# A nanobody against a mycobacterial helix-turn-helix protein

The starting design was a 117-residue nanobody that sat with all three CDR loops and part of its framework against the target, a helix-turn-helix domain-containing protein from Mycobacteriaceae.

Target sequence: MTDTIAVTATDPDTEAVDEVLGREEAANYLKISLPTFMDLIKRGELRAAKVGRQWRIKRSWIEEYLENAAAASA

Starting nanobody: QLQLVESGGGLVQAGGSLRLSCTASGSTILMGWFRQGPGKEREFVASINWDYGPTNYVDSVKGRFTISRDNAKNTLYLQMNSLKSEDTAVYYCAALRFEDPRMVLHWGKGTRVTVSS

The two are predicted to dock like this:
Amino acid sequence: MTDTIAVTATDPDTEAVDEVLGREEAANYLKISLPTFMDLIKRGELRAAKVGRQWRIKRSWIEEYLENAAAASA
Amino acid sequence: QLQLVESGGGLVQAGGSLRLSCTASGSTILMGWFRQGPGKEREFVASINWDYGPTNYVDSVKGRFTISRDNAKNTLYLQMNSLKSEDTAVYYCAALRFEDPRMVLHWGKGTRVTVSS
Repeated sequence: MTDTIAVTATDPDTEAVDEVLGREEAANYLKISLPTFMDLIKRGELRAAKVGRQWRIKRSWIEEYLENAAAASA
Repeated sequence: QLQLVESGGGLVQAGGSLRLSCTASGSTILMGWFRQGPGKEREFVASINWDYGPTNYVDSVKGRFTISRDNAKNTLYLQMNSLKSEDTAVYYCAALRFEDPRMVLHWGKGTRVTVSS
């Protein structure tokens, strides 16, 4: 089944960078409010790491979240 | 709520070209194209991240199909060149958007592409 929309960044053979975002940047990437973004983390739907006082979210983690959301279309 | 309207499908001979369009009624974070050939399951074709711009393609269309967007018109395009009979399918526009409380994949009604030999 190939119903999943692919969100993979650039071709890994050319220039693969897994950008790290702060929580505001990540929320903006998803076009949602910061409180809504934090709810996704609390519910375990979106992976994030807390490093010291700062939240760090890899772009690949956001893309995986989007792919999982697309696959749950049934 | 979010509406996706595809256009540009039709009948074309093998080796020919078509350009598909999909207009979204609102903002999205990711858009793409899927297709369903006769007697087959729907398969992914191409996608584009709306803000960051990266694209992805299924291997069978790489080098022949190009996905692009016009942000001002909320319109997604698929330029299909060097068409083959195996590209015959209904092509569906799809878009991801957050519909509180979750991210939702929205679908268009599809546009038919027939490639004759």

CDR3 lay across the target's helices, reaching Leu40, Tyr65, Leu66 and Ala70. CDR1 and CDR2 gathered around target Tyr29 and Lys31, while binder Leu30, Phe34 and Phe44 met the target's N-terminal stretch. Numbering is sequential along each chain, not by an antibody scheme. All structures were modelled, so every effect on binding is a prediction rather than a measurement.

## CDR2 and the flank of CDR3

The first variant combined Tyr52→Ser + Pro54→Asn + Met103→Pro. Tyr52 had rested on target Tyr29, Pro54 on target Ala9, and Met103 on target Leu30, Tyr65, Leu66 and Ala69. Relative to the start, the combination made a better predicted binder, and it became the working design.

The pose shifted. Ser52 lay against target Arg59, both Ser52 and Asn54 hydrogen-bonded to target Glu63, and Pro103 kept contact with target Tyr65 and Ala69. Binder Leu30 left the N-terminal stretch for target Leu66 and Glu67. A better seat on this helix may explain the gain, though the variant could not assign credit to any one mutation.

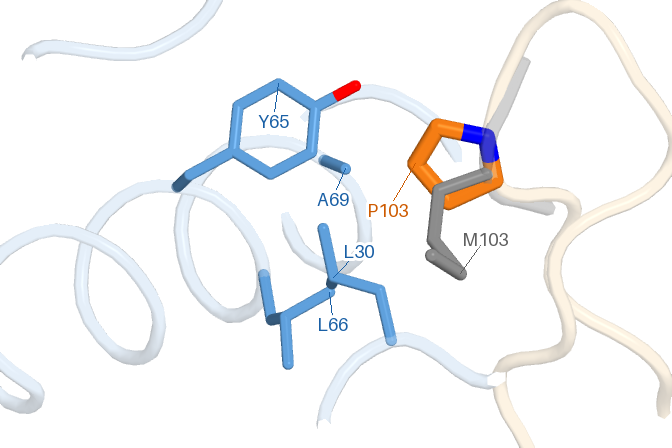
Met103→Pro, with the old side chain in gray, the new one in orange, and target Leu30, Tyr65, Leu66 and Ala69 in blue. Only one of the repeated predictions is pictured each time, with dashes for its possible hydrogen bonds; a bond that most other predictions lack is treated as absent in the text.

Asn49→Arg lengthened a CDR2 residue that touched target Glu63. With arginine there, affinity was expected to fall, so asparagine stayed. Arg49 formed a salt bridge to target Glu63 and hydrogen bonds to target Tyr29 and the Thr8 backbone, but the nanobody moved and its Leu30 lost target Leu66 and Glu67. The new polar bonds perhaps failed to repay the lost packing.

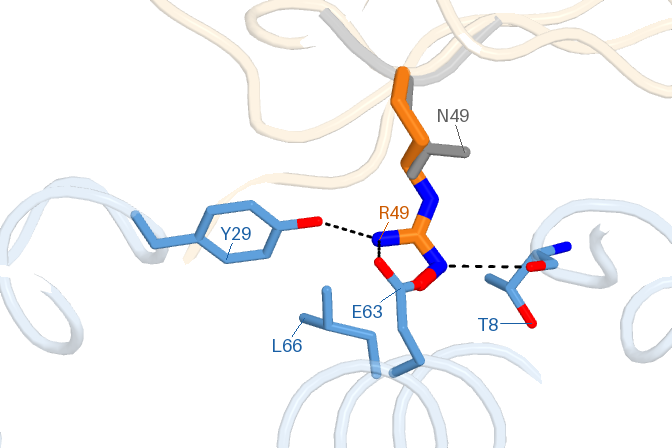
Asn49→Arg near target Thr8, Tyr29, Glu63 and Leu66, with the old binder laid onto the new pose.

## CDR1 and CDR3 on the helical face

Leu30→Glu put a charge on the CDR1 residue lying against target Leu66 and Glu67. The mutation severely compromised predicted affinity and was dropped. No reliable binding mode emerged, plausibly because a carboxylate suits neither a leucine neighbour nor another glutamate.

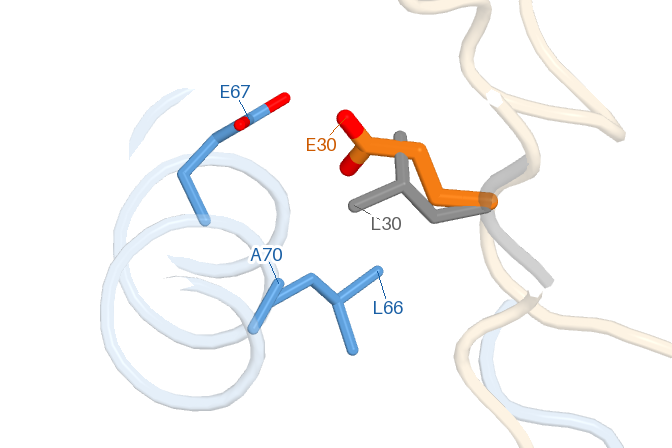
Leu30→Glu laid onto the earlier pose, beside target Leu66, Glu67 and Ala70.

In CDR3, Phe98→Val removed a ring that nestled among target Ile32, Leu40 and Tyr65. Compared with the working design, this was a far poorer binder in the models, and it could not be placed with confidence. Valine is hydrophobic, but probably too short to span that patch.

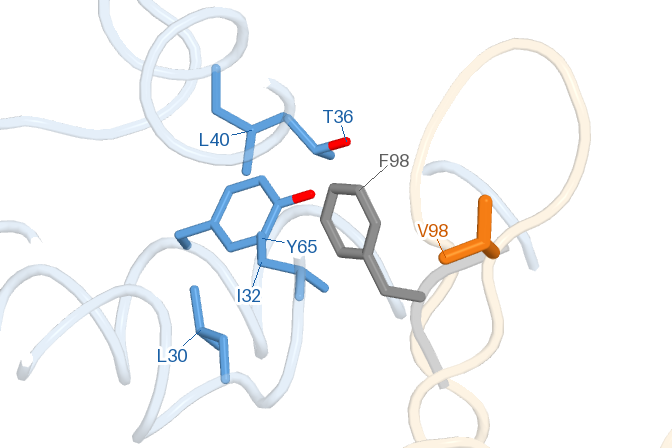
Phe98→Val among target Leu30, Ile32, Thr36, Leu40 and Tyr65.

Arg102→Tyr changed a CDR3 residue that had no consistent contact with the target. With tyrosine in its place, computed affinity fell sharply and the pose became uncertain. The contacts do not explain this, although an effect on the loop's own shape is possible.

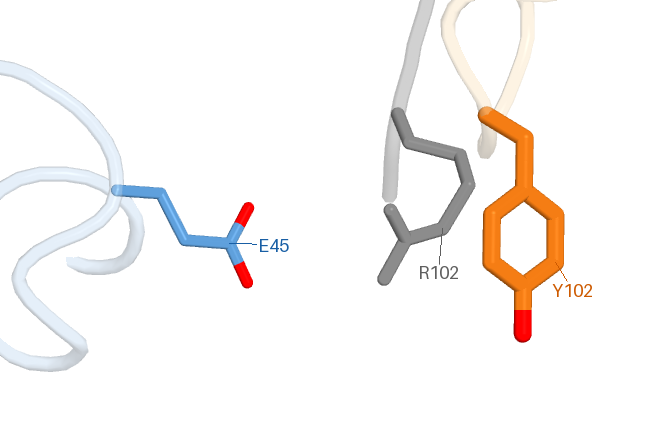
Arg102→Tyr superimposed on the earlier pose, near target Glu45.

Leu96→Trp enlarged the CDR3 side chain seated on target Leu66 and Ala70. The mutation cost a great deal of predicted affinity and left no convincing complex. Leucine presumably fitted close to the helix, where an indole would have had too little room.

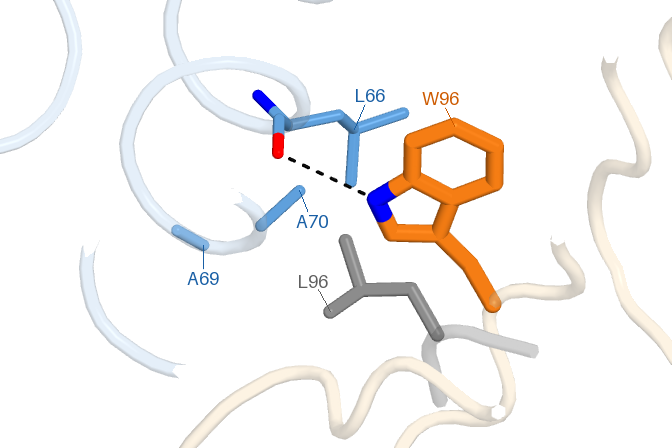
Leu96→Trp beside target Leu66, Ala69 and Ala70.

Phe98→Ala cut the side chain touching target Ile32, Leu40 and Tyr65 back to a methyl group. Against the working design, it gave a much weaker predicted binder with no dependable pose. Together with the valine result, this suggested that the patch needs a large side chain to cover it.

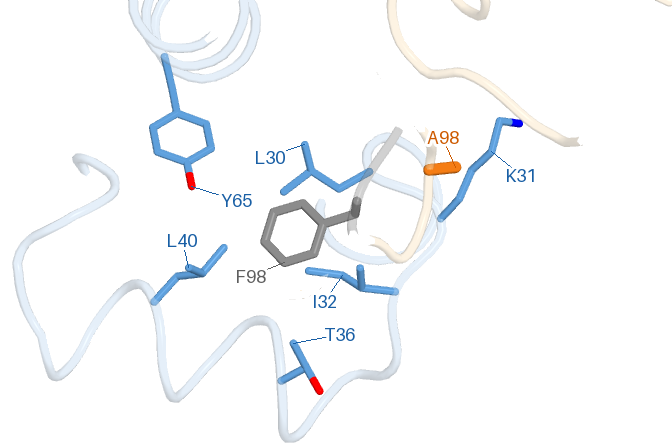
Phe98→Ala laid onto the earlier pose, with target Leu30, Lys31, Ile32, Thr36, Leu40 and Tyr65.

Ile29→Tyr + Leu30→Tyr + Arg102→Val altered both loops. Binder Ile29 had touched target Leu30, Lys31 and Leu66, and binder Leu30 had touched target Leu66 and Glu67, while Arg102 had no regular partner. For a nanobody carrying all three, affinity was expected to drop steeply, and no clear placement was found. Two rings may have crowded CDR1, but the loss of Arg102 could also have mattered.

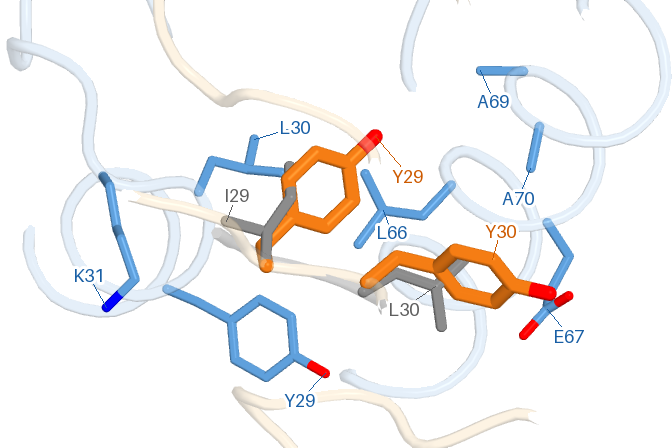
Ile29→Tyr + Leu30→Tyr overlaid on the earlier pose, with target residues including Tyr29, Leu30, Lys31, Leu66 and Glu67.

Phe98→Met + Asp100→Lys + Pro103→Ser lay wholly within CDR3. Phe98 had covered target Ile32, Leu40 and Tyr65, Asp100 had only grazed target Thr36, and Pro103 had leaned on target Tyr65 and Ala69. Together the mutations greatly reduced modelled affinity, and the complex was poorly defined. Losing the aromatic ring, reversing a charge and loosening the backbone were all possible causes that this variant could not separate.

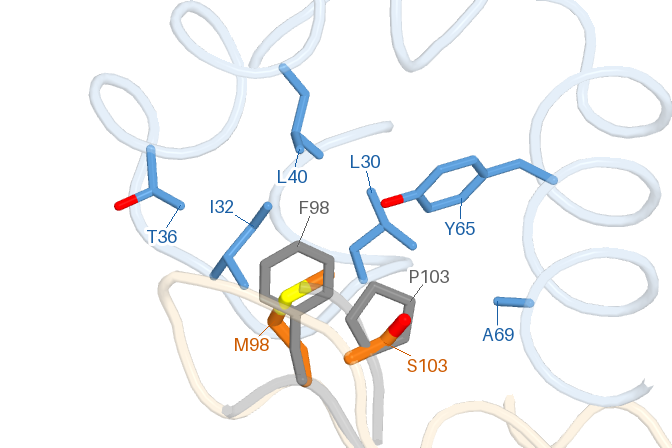
Phe98→Met + Pro103→Ser laid onto the earlier pose, with target Leu30, Ile32, Thr36, Leu40, Tyr65 and Ala69.

## The target's C-terminal end and the Arg59 edge

Leu105→Glu changed the CDR3 residue covering target Ala70, Ser73 and Ala74. Relative to the working design, still the first variant, it made a far worse predicted binder, with no trustworthy pose. Those small target side chains probably offered little to compensate for burying a charge.

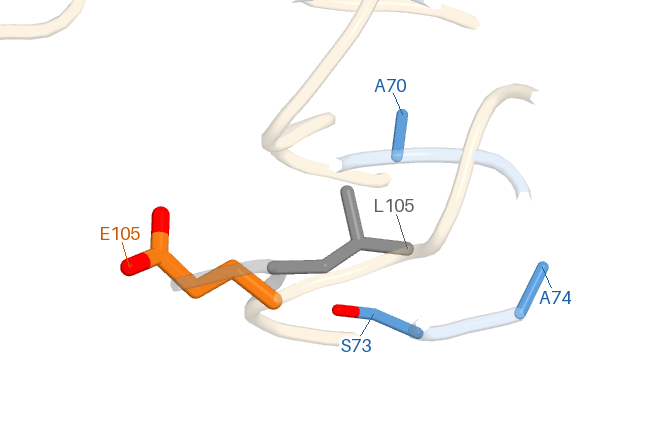
Leu105→Glu superimposed on the earlier pose, beside target Ala70, Ser73 and Ala74.

Ser52→Gly removed the CDR2 side chain that touched target Arg59 and hydrogen-bonded to target Glu63. Without it, affinity was predicted to decline, and the variant was set aside. Gly52 held no lasting contact. In the shifted pose, binder Trp50 engaged target Tyr29 and Lys31, but binder Leu30 lost target Leu66 and Glu67. A side chain at 52 seemed to help anchor this edge.

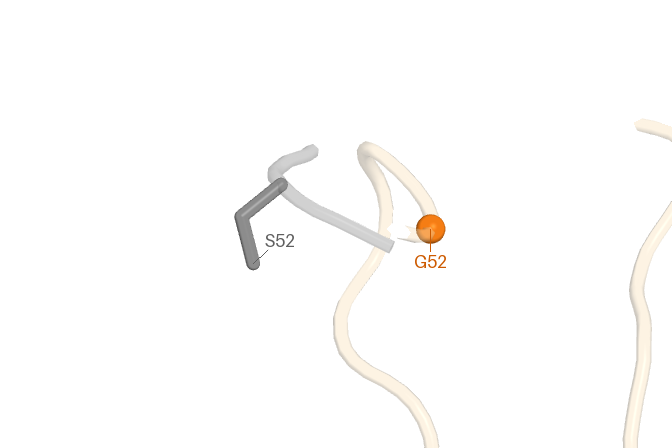
Ser52→Gly with the old binder laid onto the new pose and no target residue close enough to draw.

Leu105→His offered a polar ring to target Ala70, Ser73 and Ala74 in place of leucine. The mutation badly weakened computed binding, and the nanobody's position was unresolved. Since histidine is mostly neutral, charge alone was unlikely to explain both results at 105, and a preference for an aliphatic side chain fitted them better.

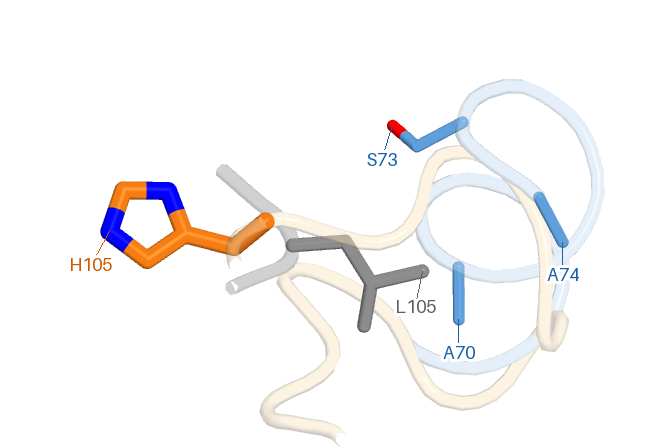
Leu105→His laid onto the earlier pose, beside target Ala70, Ser73 and Ala74.

## Around target Tyr29 and Glu63

Ser52→Tyr put the starting residue back in place of the serine contacting target Arg59 and Glu63. Compared with the working design, this made a better predicted binder, and it was carried forward. Tyr52 settled against target Tyr29, and that aromatic packing may have outweighed serine's hydrogen bond. The pose moved again, returning binder Leu30 and Phe34 to the target's N-terminal stretch.

The design now differed from the start only by Pro54→Asn + Met103→Pro, so the first variant's gain apparently came from one or both of those.

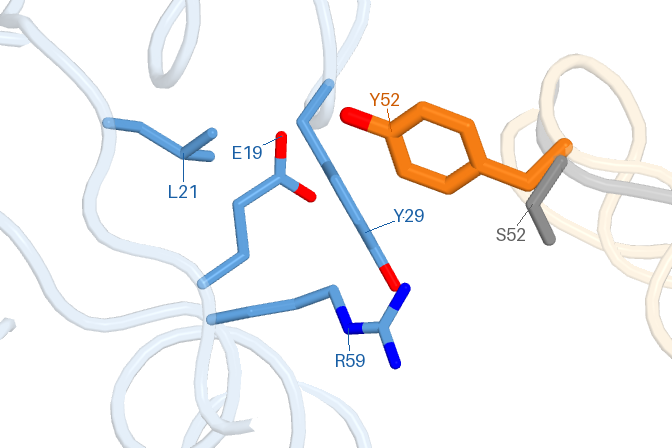
Ser52→Tyr near target Glu19, Leu21, Tyr29 and Arg59, with the old binder laid onto the new pose.

Ile29→Tyr, this time alone, replaced the CDR1 residue now resting on target Leu30 and Leu66. With the tyrosine, expected affinity fell far below that of the new working design, and no credible pose remained. This hydrophobic spot probably could not accommodate a long ring with a polar tip, which may also have contributed to the earlier CDR1 triple mutant's result.

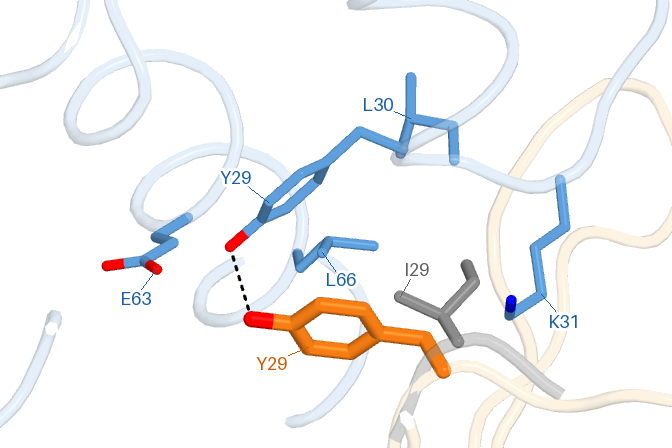
Binder Ile29→Tyr among target Tyr29, Leu30, Lys31, Glu63 and Leu66.

Asn49→Phe exchanged an amide, by now hydrogen-bonded to target Tyr29, for a nonpolar ring. The mutation boosted predicted affinity and joined the working design. Phe49 lay across target Glu63, Leu66 and Glu67. As the pose shifted, binder Leu30 and Phe34 gave up N-terminal contacts, Phe34 reached target Ala74, and Asn54 regained its hydrogen bond to target Glu63.

The ring likely buried the leucine and the glutamates' methylene groups. That would fit arginine's poorer showing here, albeit in a different background: this surface seemed to reward packing more than charge pairing.

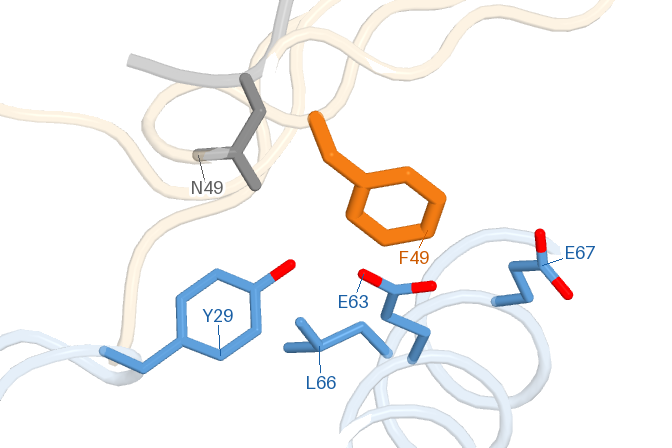
Asn49→Phe with target Tyr29, Glu63, Leu66 and Glu67.

Tyr52→Ser was then tested alongside Phe49, where the tyrosine touched target Tyr29 and Arg59 and hydrogen-bonded to target Glu19. Relative to the working design, it made a poorer binder in the models, so tyrosine stayed. Ser52 kept target Arg59 and bonded to target Glu63, but reached neither of the tyrosine's other partners. The ring's greater reach probably explains its advantage in both backgrounds.

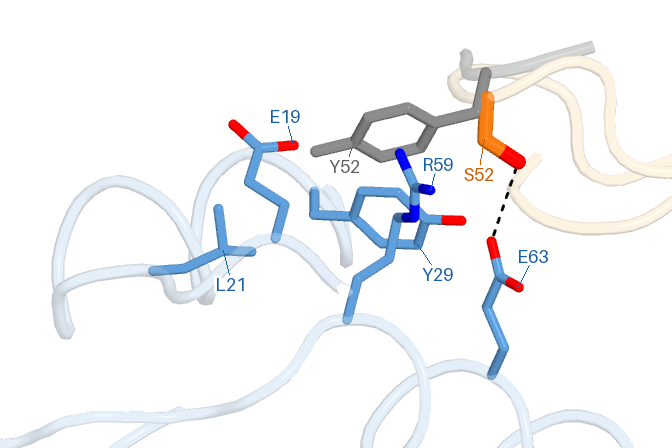
Tyr52→Ser with target Glu19, Leu21, Tyr29, Arg59 and Glu63.

## The interface as a whole

The best design carried Asn49→Phe + Pro54→Asn + Met103→Pro. It was predicted to bind far better than the start, and its interface was modelled with confidence.

Final nanobody: QLQLVESGGGLVQAGGSLRLSCTASGSTILMGWFRQGPGKEREFVASIFWDYGNTNYVDSVKGRFTISRDNAKNTLYLQMNSLKSEDTAVYYCAALRFEDPRPVLHWGKGTRVTVSS

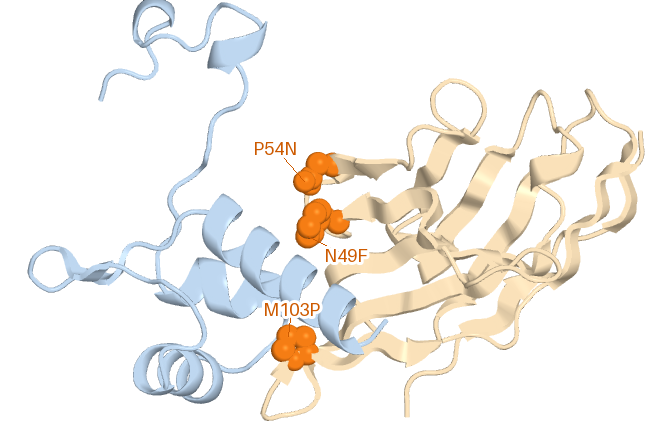
The final complex, with the target in pale blue, the binder in pale orange, and side chains that differ from the start as orange spheres.

The predictions favor a binder that covers the target's helix from Glu63 onward with closely fitted nonpolar side chains. Binder Ile29, Phe49 and Leu96 converge on target Leu66, Pro103 sits on target Tyr65 and Ala69, and Leu105 covers the helix's end. Binder position 98 appears to need a large ring for target Ile32, Thr36 and Leu40, and position 52 favors tyrosine against target Tyr29. Polar links surround this core, from binder Asp51, Tyr52, Asn54 and the Pro101 backbone to target Lys31, Glu19, Glu63 and Arg43, respectively.

On the binder, the predictions argue against bulky rings at 29 or 96, small residues at 52 or 98, glutamate at 30, glutamate or histidine at 105, and arginine at 49. They also favor keeping Arg102, even though it showed no stable contact with the target.